# Designing a minibinder for a Pleosporineae DUF2241 protein

The target is a DUF2241 domain-containing protein from Pleosporineae, possibly one domain of it.

Target sequence: MDLIDDSDVMPEPEVLSLPQQLATLKPVLASSTFIFATFPPNAPVPPSLPVQMLFREAEGMTLVTTRNAADAEGIDYWQVVRLITLEHTKMQSMDFMAFVTNRLLKDVKIDVNFVSGYHHDYCFVGTGYEEQVMRCLQDIANEAQEGE

Starting binder: SERAVKRAFIDLKEELMAKYKDDEEKLKKIEAEAKEVKRLWNELKEDGTGTIEALKSLVEQFAEAILSN

Computed backbone of the complex, before any changes:
Amino acid sequence: MDLIDDSDVMPEPEVLSLPQQLATLKPVLASSTFIFATFPPNAPVPPSLPVQMLFREAEGMTLVTTRNAADAEGIDYWQVVRLITLEHTKMQSMDFMAFVTNRLLKDVKIDVNFVSGYHHDYCFVGTGYEEQVMRCLQDIANEAQEGE
Amino acid sequence: SERAVKRAFIDLKEELMAKYKDDEEKLKKIEAEAKEVKRLWNELKEDGTGTIEALKSLVEQFAEAILSN
């Protein structure tokens, strides 16, 4: 009999199927309201602005900050959004994003700004849709937990 | 001021979204018309014809497009 000691075997990486991943989904709606602003490429960002997201583009910097901070600093904006954190067991696959965004297009009929962070995924949702999107996300999680 | 008119527009859009929260076709129209306000305003500004009165007119047209039958 081979007496190879199995205690030397590294645990298998956690690999979840899409339904298993969806079952871990816990959407969390942030209390703050956010805005999207743009700054010229070398313009200073007021140090008092909380930076939720900064993305550098050829035309300038896209900045997401709270509506209250933007108003206090006199920042110009058009878009007002809510932030939903998609807490789930992240996998190295686009299947989760594809399923969630397709379901939101089907059931709520809106586009969202989907951001894949280091720890979680996120959605920025136009104000007025946050309750419908939260309901849709919770339905996804509940269905996944019930089916299998 | 321009910022004040934009704020009034944003507040109006939010009010309409709340009023029609259960009407998917109306919500889609509100979003499309709001995008059109931004697009037209940017054109007016690039052309040097972006006055506060022009922006107010765009906001009024937005309201009429949503509230009319």
């Amino acid at each position: 009999m081979d007496l190879i000691d199995d205690s030397d075997v590294m645990p298998e990486p956690e690999v979840l199927s899409l339904p298993q991943q969806l079952a871990t989904l816990k959407p969390v709606l942030a209390s703050s309201t956010f805005i999207f602003a743009t700054f010229p490429p070398n313009a200073p960002v007021p140090p008092s602005l909380p930076v939720q997201m900064l993305f550098r583009e050829a035309e300038g910097m896209t900045l997401v900050t709270t509506r209250n901070a933007a108003d206090a600093e006199g920042i110009d904006y058009w878009q007002v959004v809510r932030l939903i954190t998609l807490e789930h067991t992240k996998m190295q696959s686009m299947d989760f994003m594809a399923f969630v965004t397709n379901r939101l297009l089907k059931d709520v009929k809106i586009d969202v700004n989907f951001v894949s962070g280091y720890h979680h995924d996120y959605c920025f949702v136009g104000t007025g849709y946050e309750e419908q999107v939260m309901r849709c996300l919770q339905d996804i999680a509940n269905e996944a937990q019930e089916g299998e | 001021s321009e910022r004040a008119v934009k704020r009034a527009f944003i507040d109006l859009k939010e009010e309409l979204m709340a009023k029609y929260k259960d009407d998917e076709e109306k919500l889609k129209k509100i979003e499309a018309e709001a995008k059109e306000v931004k697009r037209l305003w940017n054109e007016l500004k690039e052309d040097g014809t972006g006055t506060i009165e022009a922006l107010k007119s765009l906001v009024e047209q937005f309201a009429e497009a949503i509230l009319s039958n």

Everything said here about binding comes from computed structures and predicted outcomes, not from measurements.

## The binder's loop and helix 2

Step 1: What does K21R/E24R do to the starting design?

Prediction: The pair is harmless. Binder Arg21 in the loop only grazes target Gln132, as lysine did. On helix 2, Arg24 gives up glutamate's salt bridge to target Lys109, which suggests that bridge is dispensable. The starting design remains the current lead.

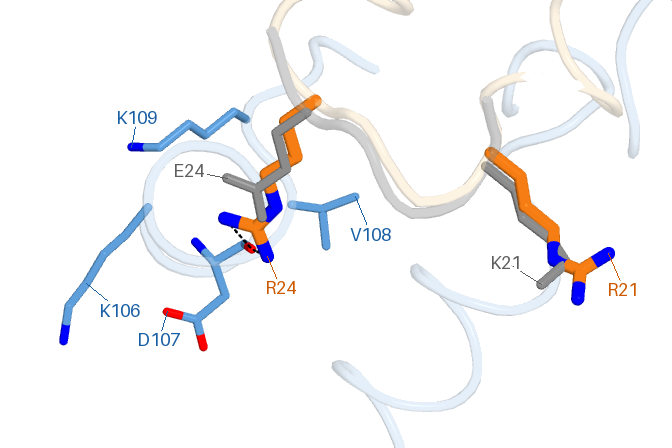
E24R/K21R near target Asp107, Val108 and Lys109, with old side chains gray, new ones orange and target residues blue. Throughout, dashed lines are the polar contacts of just the one model drawn; some don't hold up in repeat predictions, and the text doesn't count them.

## Helix 1 and its surroundings

Step 2: How does K6L fare?

Prediction: It ranks lower, and the model cannot place the binder reliably. Binder Lys6 lies against target Trp78 and forms a salt bridge with Asp76. Leucine cannot pair with that acid, a likely reason for the drop.

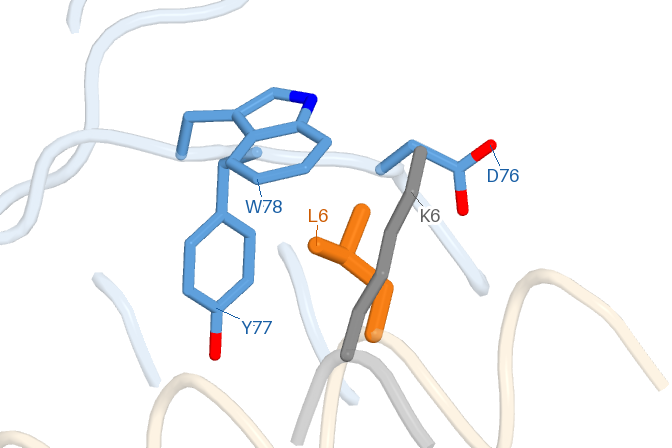
K6L beside target Asp76, Tyr77 and Trp78.

Step 3: What happens with F9M?

Prediction: The ranking holds. Binder Phe9 rests on target Trp78, while methionine only brushes it, so an aromatic ring seems optional here.

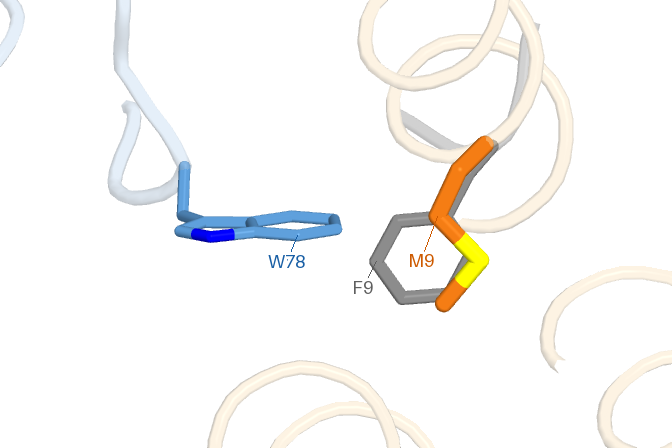
F9M beside target Trp78.

Step 4: What about R3H?

Prediction: It makes no real difference. Binder His3 sits against target Gly74 as arginine did, a contact that apparently needs no full positive charge.

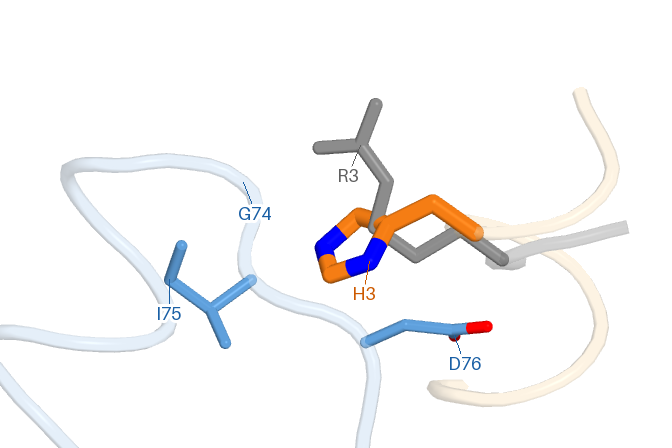
R3H near target Gly74, Ile75 and Asp76.

Step 5: How does F9Y/I10L compare?

Prediction: The pair is harmful, leaving the binding pose uncertain. In the current lead, binder Phe9 and Ile10 both touch target Trp78, and Ile10 also reaches Tyr77 and Val80. An added hydroxyl or shifted branch could disturb this hydrophobic patch, but this step cannot separate them.

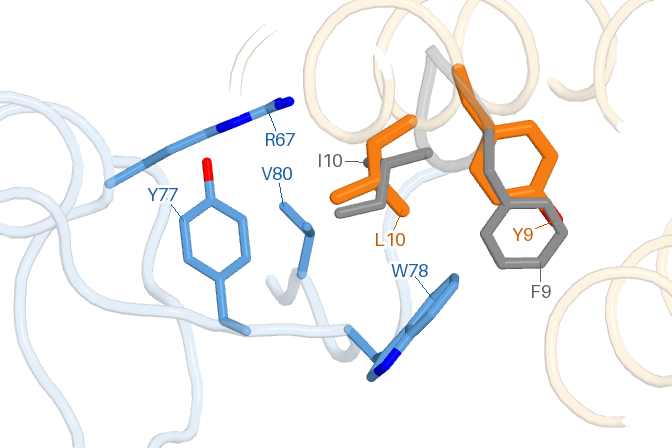
I10L/F9Y near target Tyr77, Trp78 and Val80.

Step 6: What comes of E14Q/E31D?

Prediction: The design ranks about level. Binder Gln14 exchanges a salt bridge with target Arg67 for contact with Thr127. The shorter Asp31 on helix 2 lets go of target Tyr129.

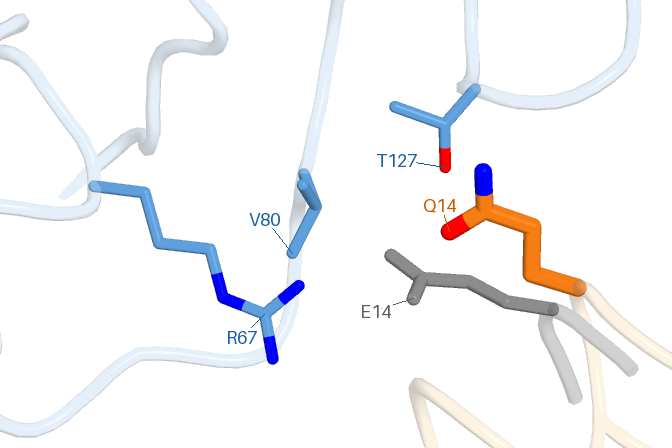
E14Q among target Arg67, Val80 and Thr127.

Step 7: And E14S?

Prediction: This replacement is harmless. Binder Ser14 loses the bridge to target Arg67 and scarcely reaches Thr127, suggesting that the bridge contributes little overall.

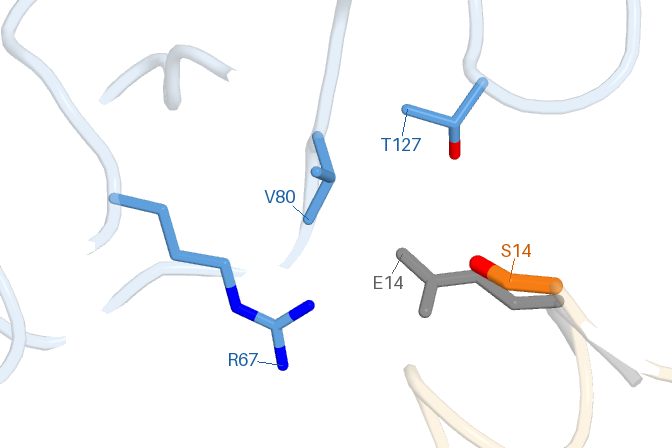
E14S among target Arg67, Val80 and Thr127.

Step 8: Where does F9L/E14D rank?

Prediction: It stays alongside the current lead, which is still the starting design. Binder Leu9 keeps the contact with target Trp78. Asp14 retains the bridge to target Arg67 and adds a hydrogen bond to Thr127, with no evident benefit.

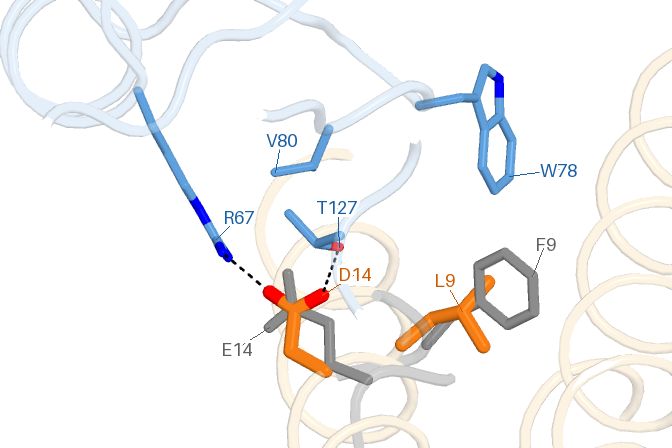
E14D/F9L near target Arg67, Trp78, Val80 and Thr127.

Step 9: What does E14I do?

Prediction: It ranks far higher and becomes the current lead. Binder Ile14 trades the bridge to target Arg67 for packing against Val80 and Thr127. Glutamine and serine shed the charge without gain, so hydrophobic fit is the likely cause. Binder Lys6 and Arg7 also gain hydrogen bonds to the backbones of target Tyr77 and Asp71, respectively.

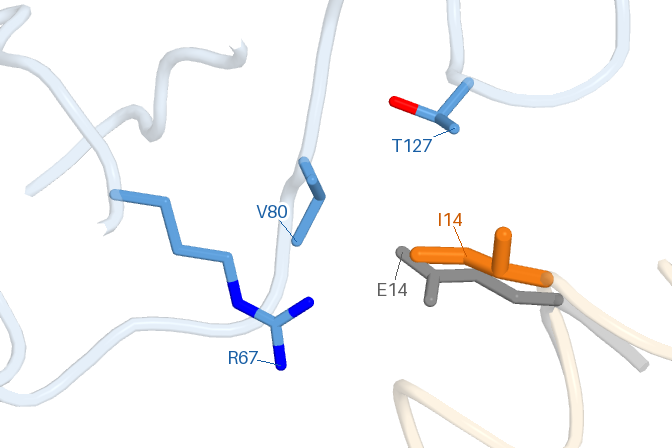
E14I among target Arg67, Val80 and Thr127.

## The loop and its flanking helices

Step 10: How does K21A/E31D fare?

Prediction: It ranks lower. Binder Ala21 keeps a backbone hydrogen bond to target Gln132 but loses lysine's salt bridge to Glu131. Binder Asp31 gains a hydrogen bond to target Tyr129, while Arg7 loses its bond to the target's Asp71 backbone. The lost interactions may outweigh the new one.

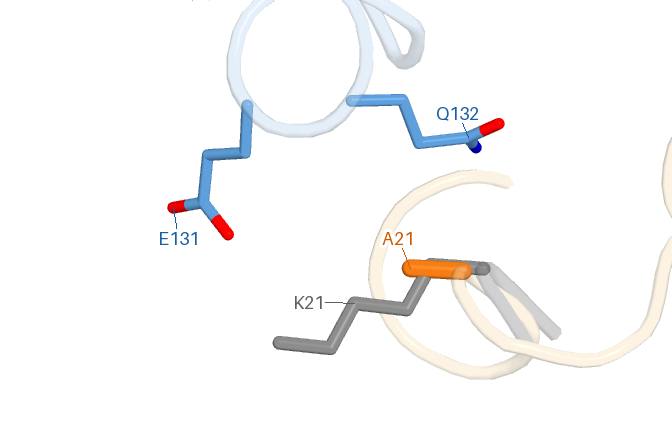
K21A beside target Glu131 and Gln132.

Step 11: What happens with K21L/K38T?

Prediction: The pair is very harmful, and no dependable pose emerges. Binder Leu21 cannot form lysine's bridge to target Glu131. On helix 2, threonine is much shorter than Lys38, which lay against target Trp78. Either change could be responsible.

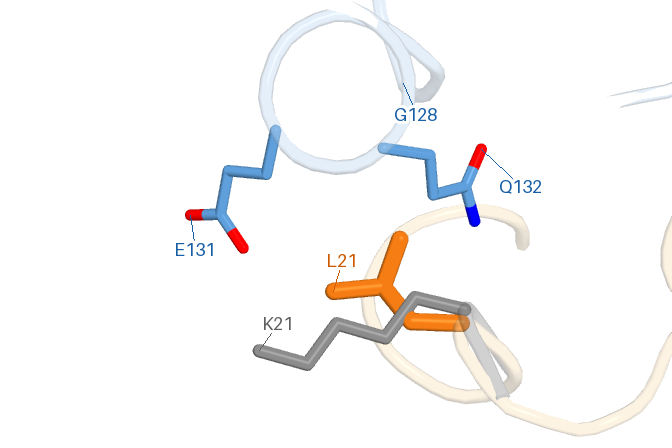
K21L, laid onto the earlier design's pose, near target Gly128, Glu131 and Gln132.

Step 12: What is the effect of R7Y/E31L?

Prediction: The design ranks far lower, with its placement unresolved. Binder Arg7 holds target Asp71 through packing, a salt bridge and a backbone hydrogen bond, and tyrosine lacks the charge for that bridge. Binder Glu31 only skimmed target Tyr129, making R7Y the likelier cause.

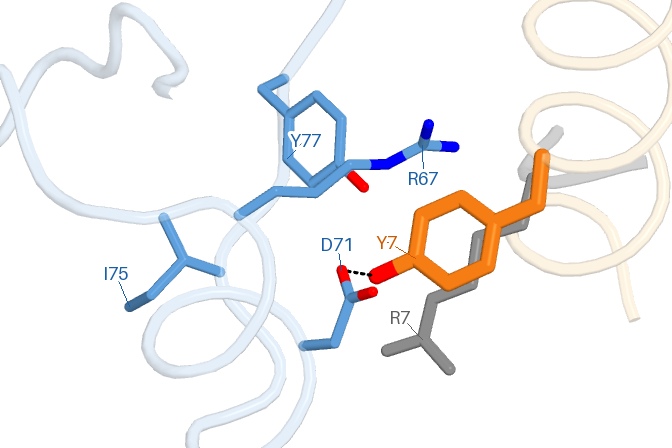
R7Y near target Arg67, Asp71 and Tyr77.

## Contacts along helices 1 and 2

Step 13: How does R3K/D11E compare?

Prediction: It is harmful, despite preserving both charges. Binder Lys3 still hydrogen-bonds to the backbone of target Gly74 but no longer packs there, and Glu11 keeps the bridge to target Arg67. Binder Arg7 loses its bond to the target's Asp71 backbone, so side-chain geometry may matter alongside charge.

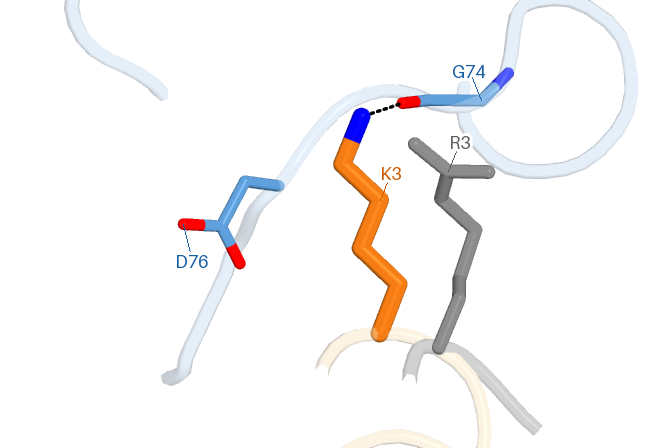
R3K beside target Gly74 and Asp76.

Step 14: What about E24N/A65T?

Prediction: The ranking hardly moves. Binder Asn24 drops the bridge to target Lys109 and just grazes Gln132. Position 65, on helix 3, makes no lasting target contact with either side chain.

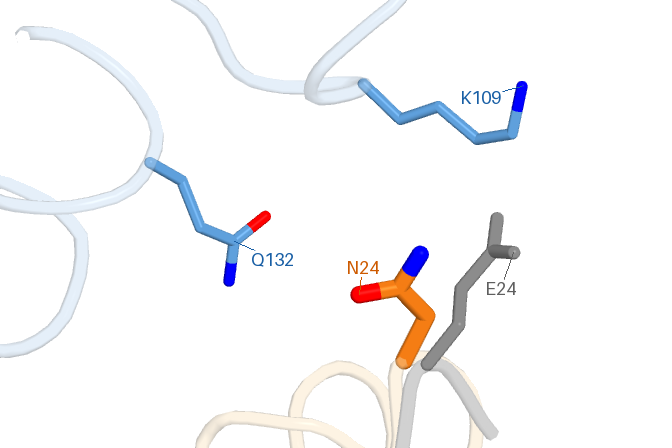
E24N near target Lys109 and Gln132.

Step 15: What does K6R/R7Y do?

Prediction: It is very harmful and yields no trustworthy pose. Binder position 6 stays positive, though arginine may not reproduce lysine's contacts with target Asp76, Tyr77 and Trp78. Tyr7 again cannot form the bridge to target Asp71. Both designs with R7Y fall sharply, implicating it without isolating it.

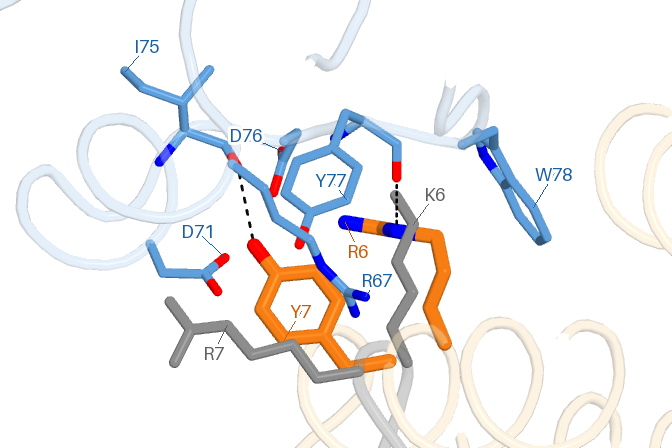
R7Y/K6R near target Asp71, Asp76, Tyr77 and Trp78.

Step 16: Where does R3L/I10L rank?

Prediction: It ranks higher and takes over as the current lead. Binder Leu3 gives up arginine's hydrogen bond to target Gly74 but packs against both Gly74 and Asp76. Leu10 keeps isoleucine's contacts with target Tyr77 and Trp78. The broader packing at position 3 may explain the gain, though neither replacement is tested alone. Step 5's drop may therefore reflect F9Y or the different background.

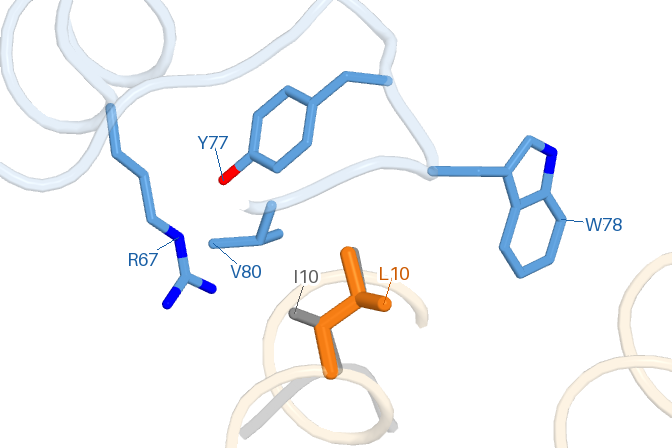
I10L near target Tyr77, Trp78 and Val80.

Step 17: What comes of L3F/K38I?

Prediction: The design ranks far lower. Binder Phe3 still touches target Gly74 and Asp76, and Ile38 still touches Trp78, so the contacts do not explain the fall. As in step 11, a large drop accompanies a β-branched residue at position 38, though again with a second replacement.

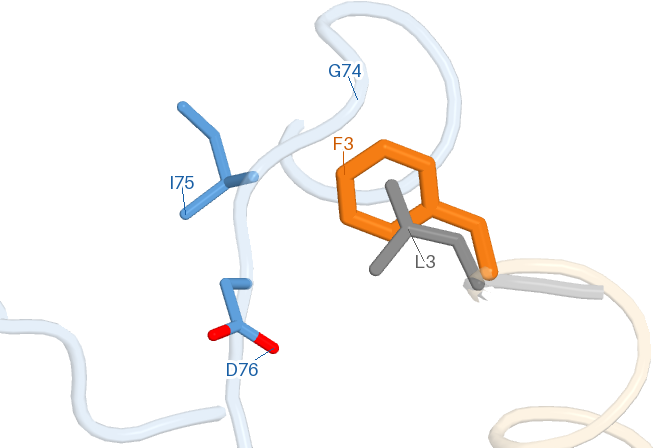
L3F near target Gly74, Ile75 and Asp76.

Step 18: How does E24L/K28H fare?

Prediction: The pair is helpful and is carried forward. Binder Leu24 exchanges the bridge to target Lys109 for packing against Val108, Tyr129 and Gln132. Where binder Lys28 had no stable contact, histidine packs against target Lys109 and Tyr129 and hydrogen-bonds to Tyr129 and the Val108 backbone. Binder Asp22 also gains a salt bridge to target Arg135, while Leu10 loses touch with target Trp78. A closer fit of helix 2 probably explains the gain, which cannot be assigned to either replacement alone.

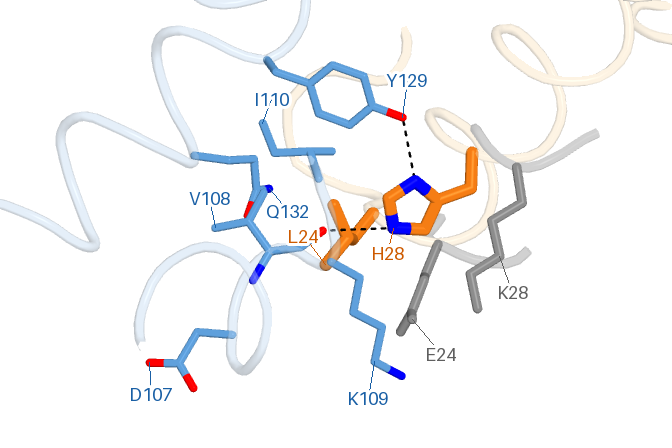
E24L/K28H near target Val108, Lys109, Tyr129 and Gln132.

## The whole interface

Which design is best overall?

The design from step 18, carrying R3L/I10L/E14I/E24L/K28H, ranks far higher than the start, and its interface is predicted with confidence.

Final binder: SELAVKRAFLDLKIELMAKYKDDLEKLHKIEAEAKEVKRLWNELKEDGTGTIEALKSLVEQFAEAILSN

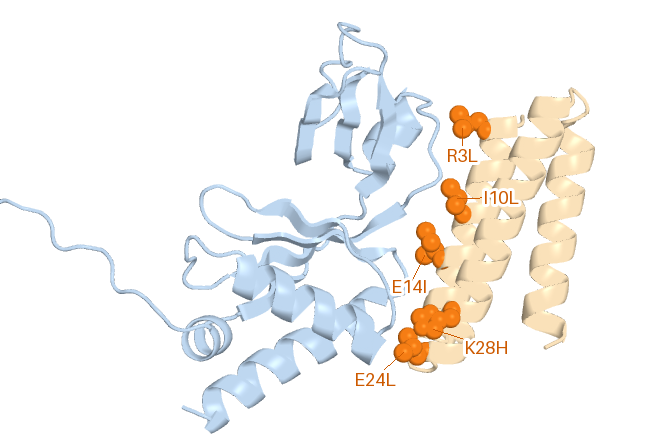
The whole final complex, with the target pale blue, the binder pale orange and side chains that differ from the start as orange spheres.

What does this target want from a binder?

The predictions favor hydrophobic packing supported by well-placed charges. The clearest preference is isoleucine at binder position 14, against target Val80 and Thr127, where polar and acidic alternatives bring no gain. Binder Leu3 and Leu10 together suit the target loop from Gly74 to Tyr77. On helix 2, Leu24 and His28 together suit target Val108 and Tyr129, combining packing with hydrogen bonds.

They also favor keeping binder Lys6 opposite target Asp76 and, on evidence from paired replacements, Arg7 opposite Asp71, Asp11 opposite Arg67 and a positive residue at 21 near Glu131 and Gln132. Target Trp78 is covered by binder Lys6, Phe9, Lys38 and Trp41, with methionine or leucine tolerated at position 9.

The predictions argue against leucine at binder position 6 and, less directly, tyrosine at 7 or 9, phenylalanine at 3, alanine or leucine at 21, and threonine or isoleucine at 38. Not every salt bridge needs protecting: those of the binder's original Glu14 and Glu24 both give way to packing in the top-ranked design.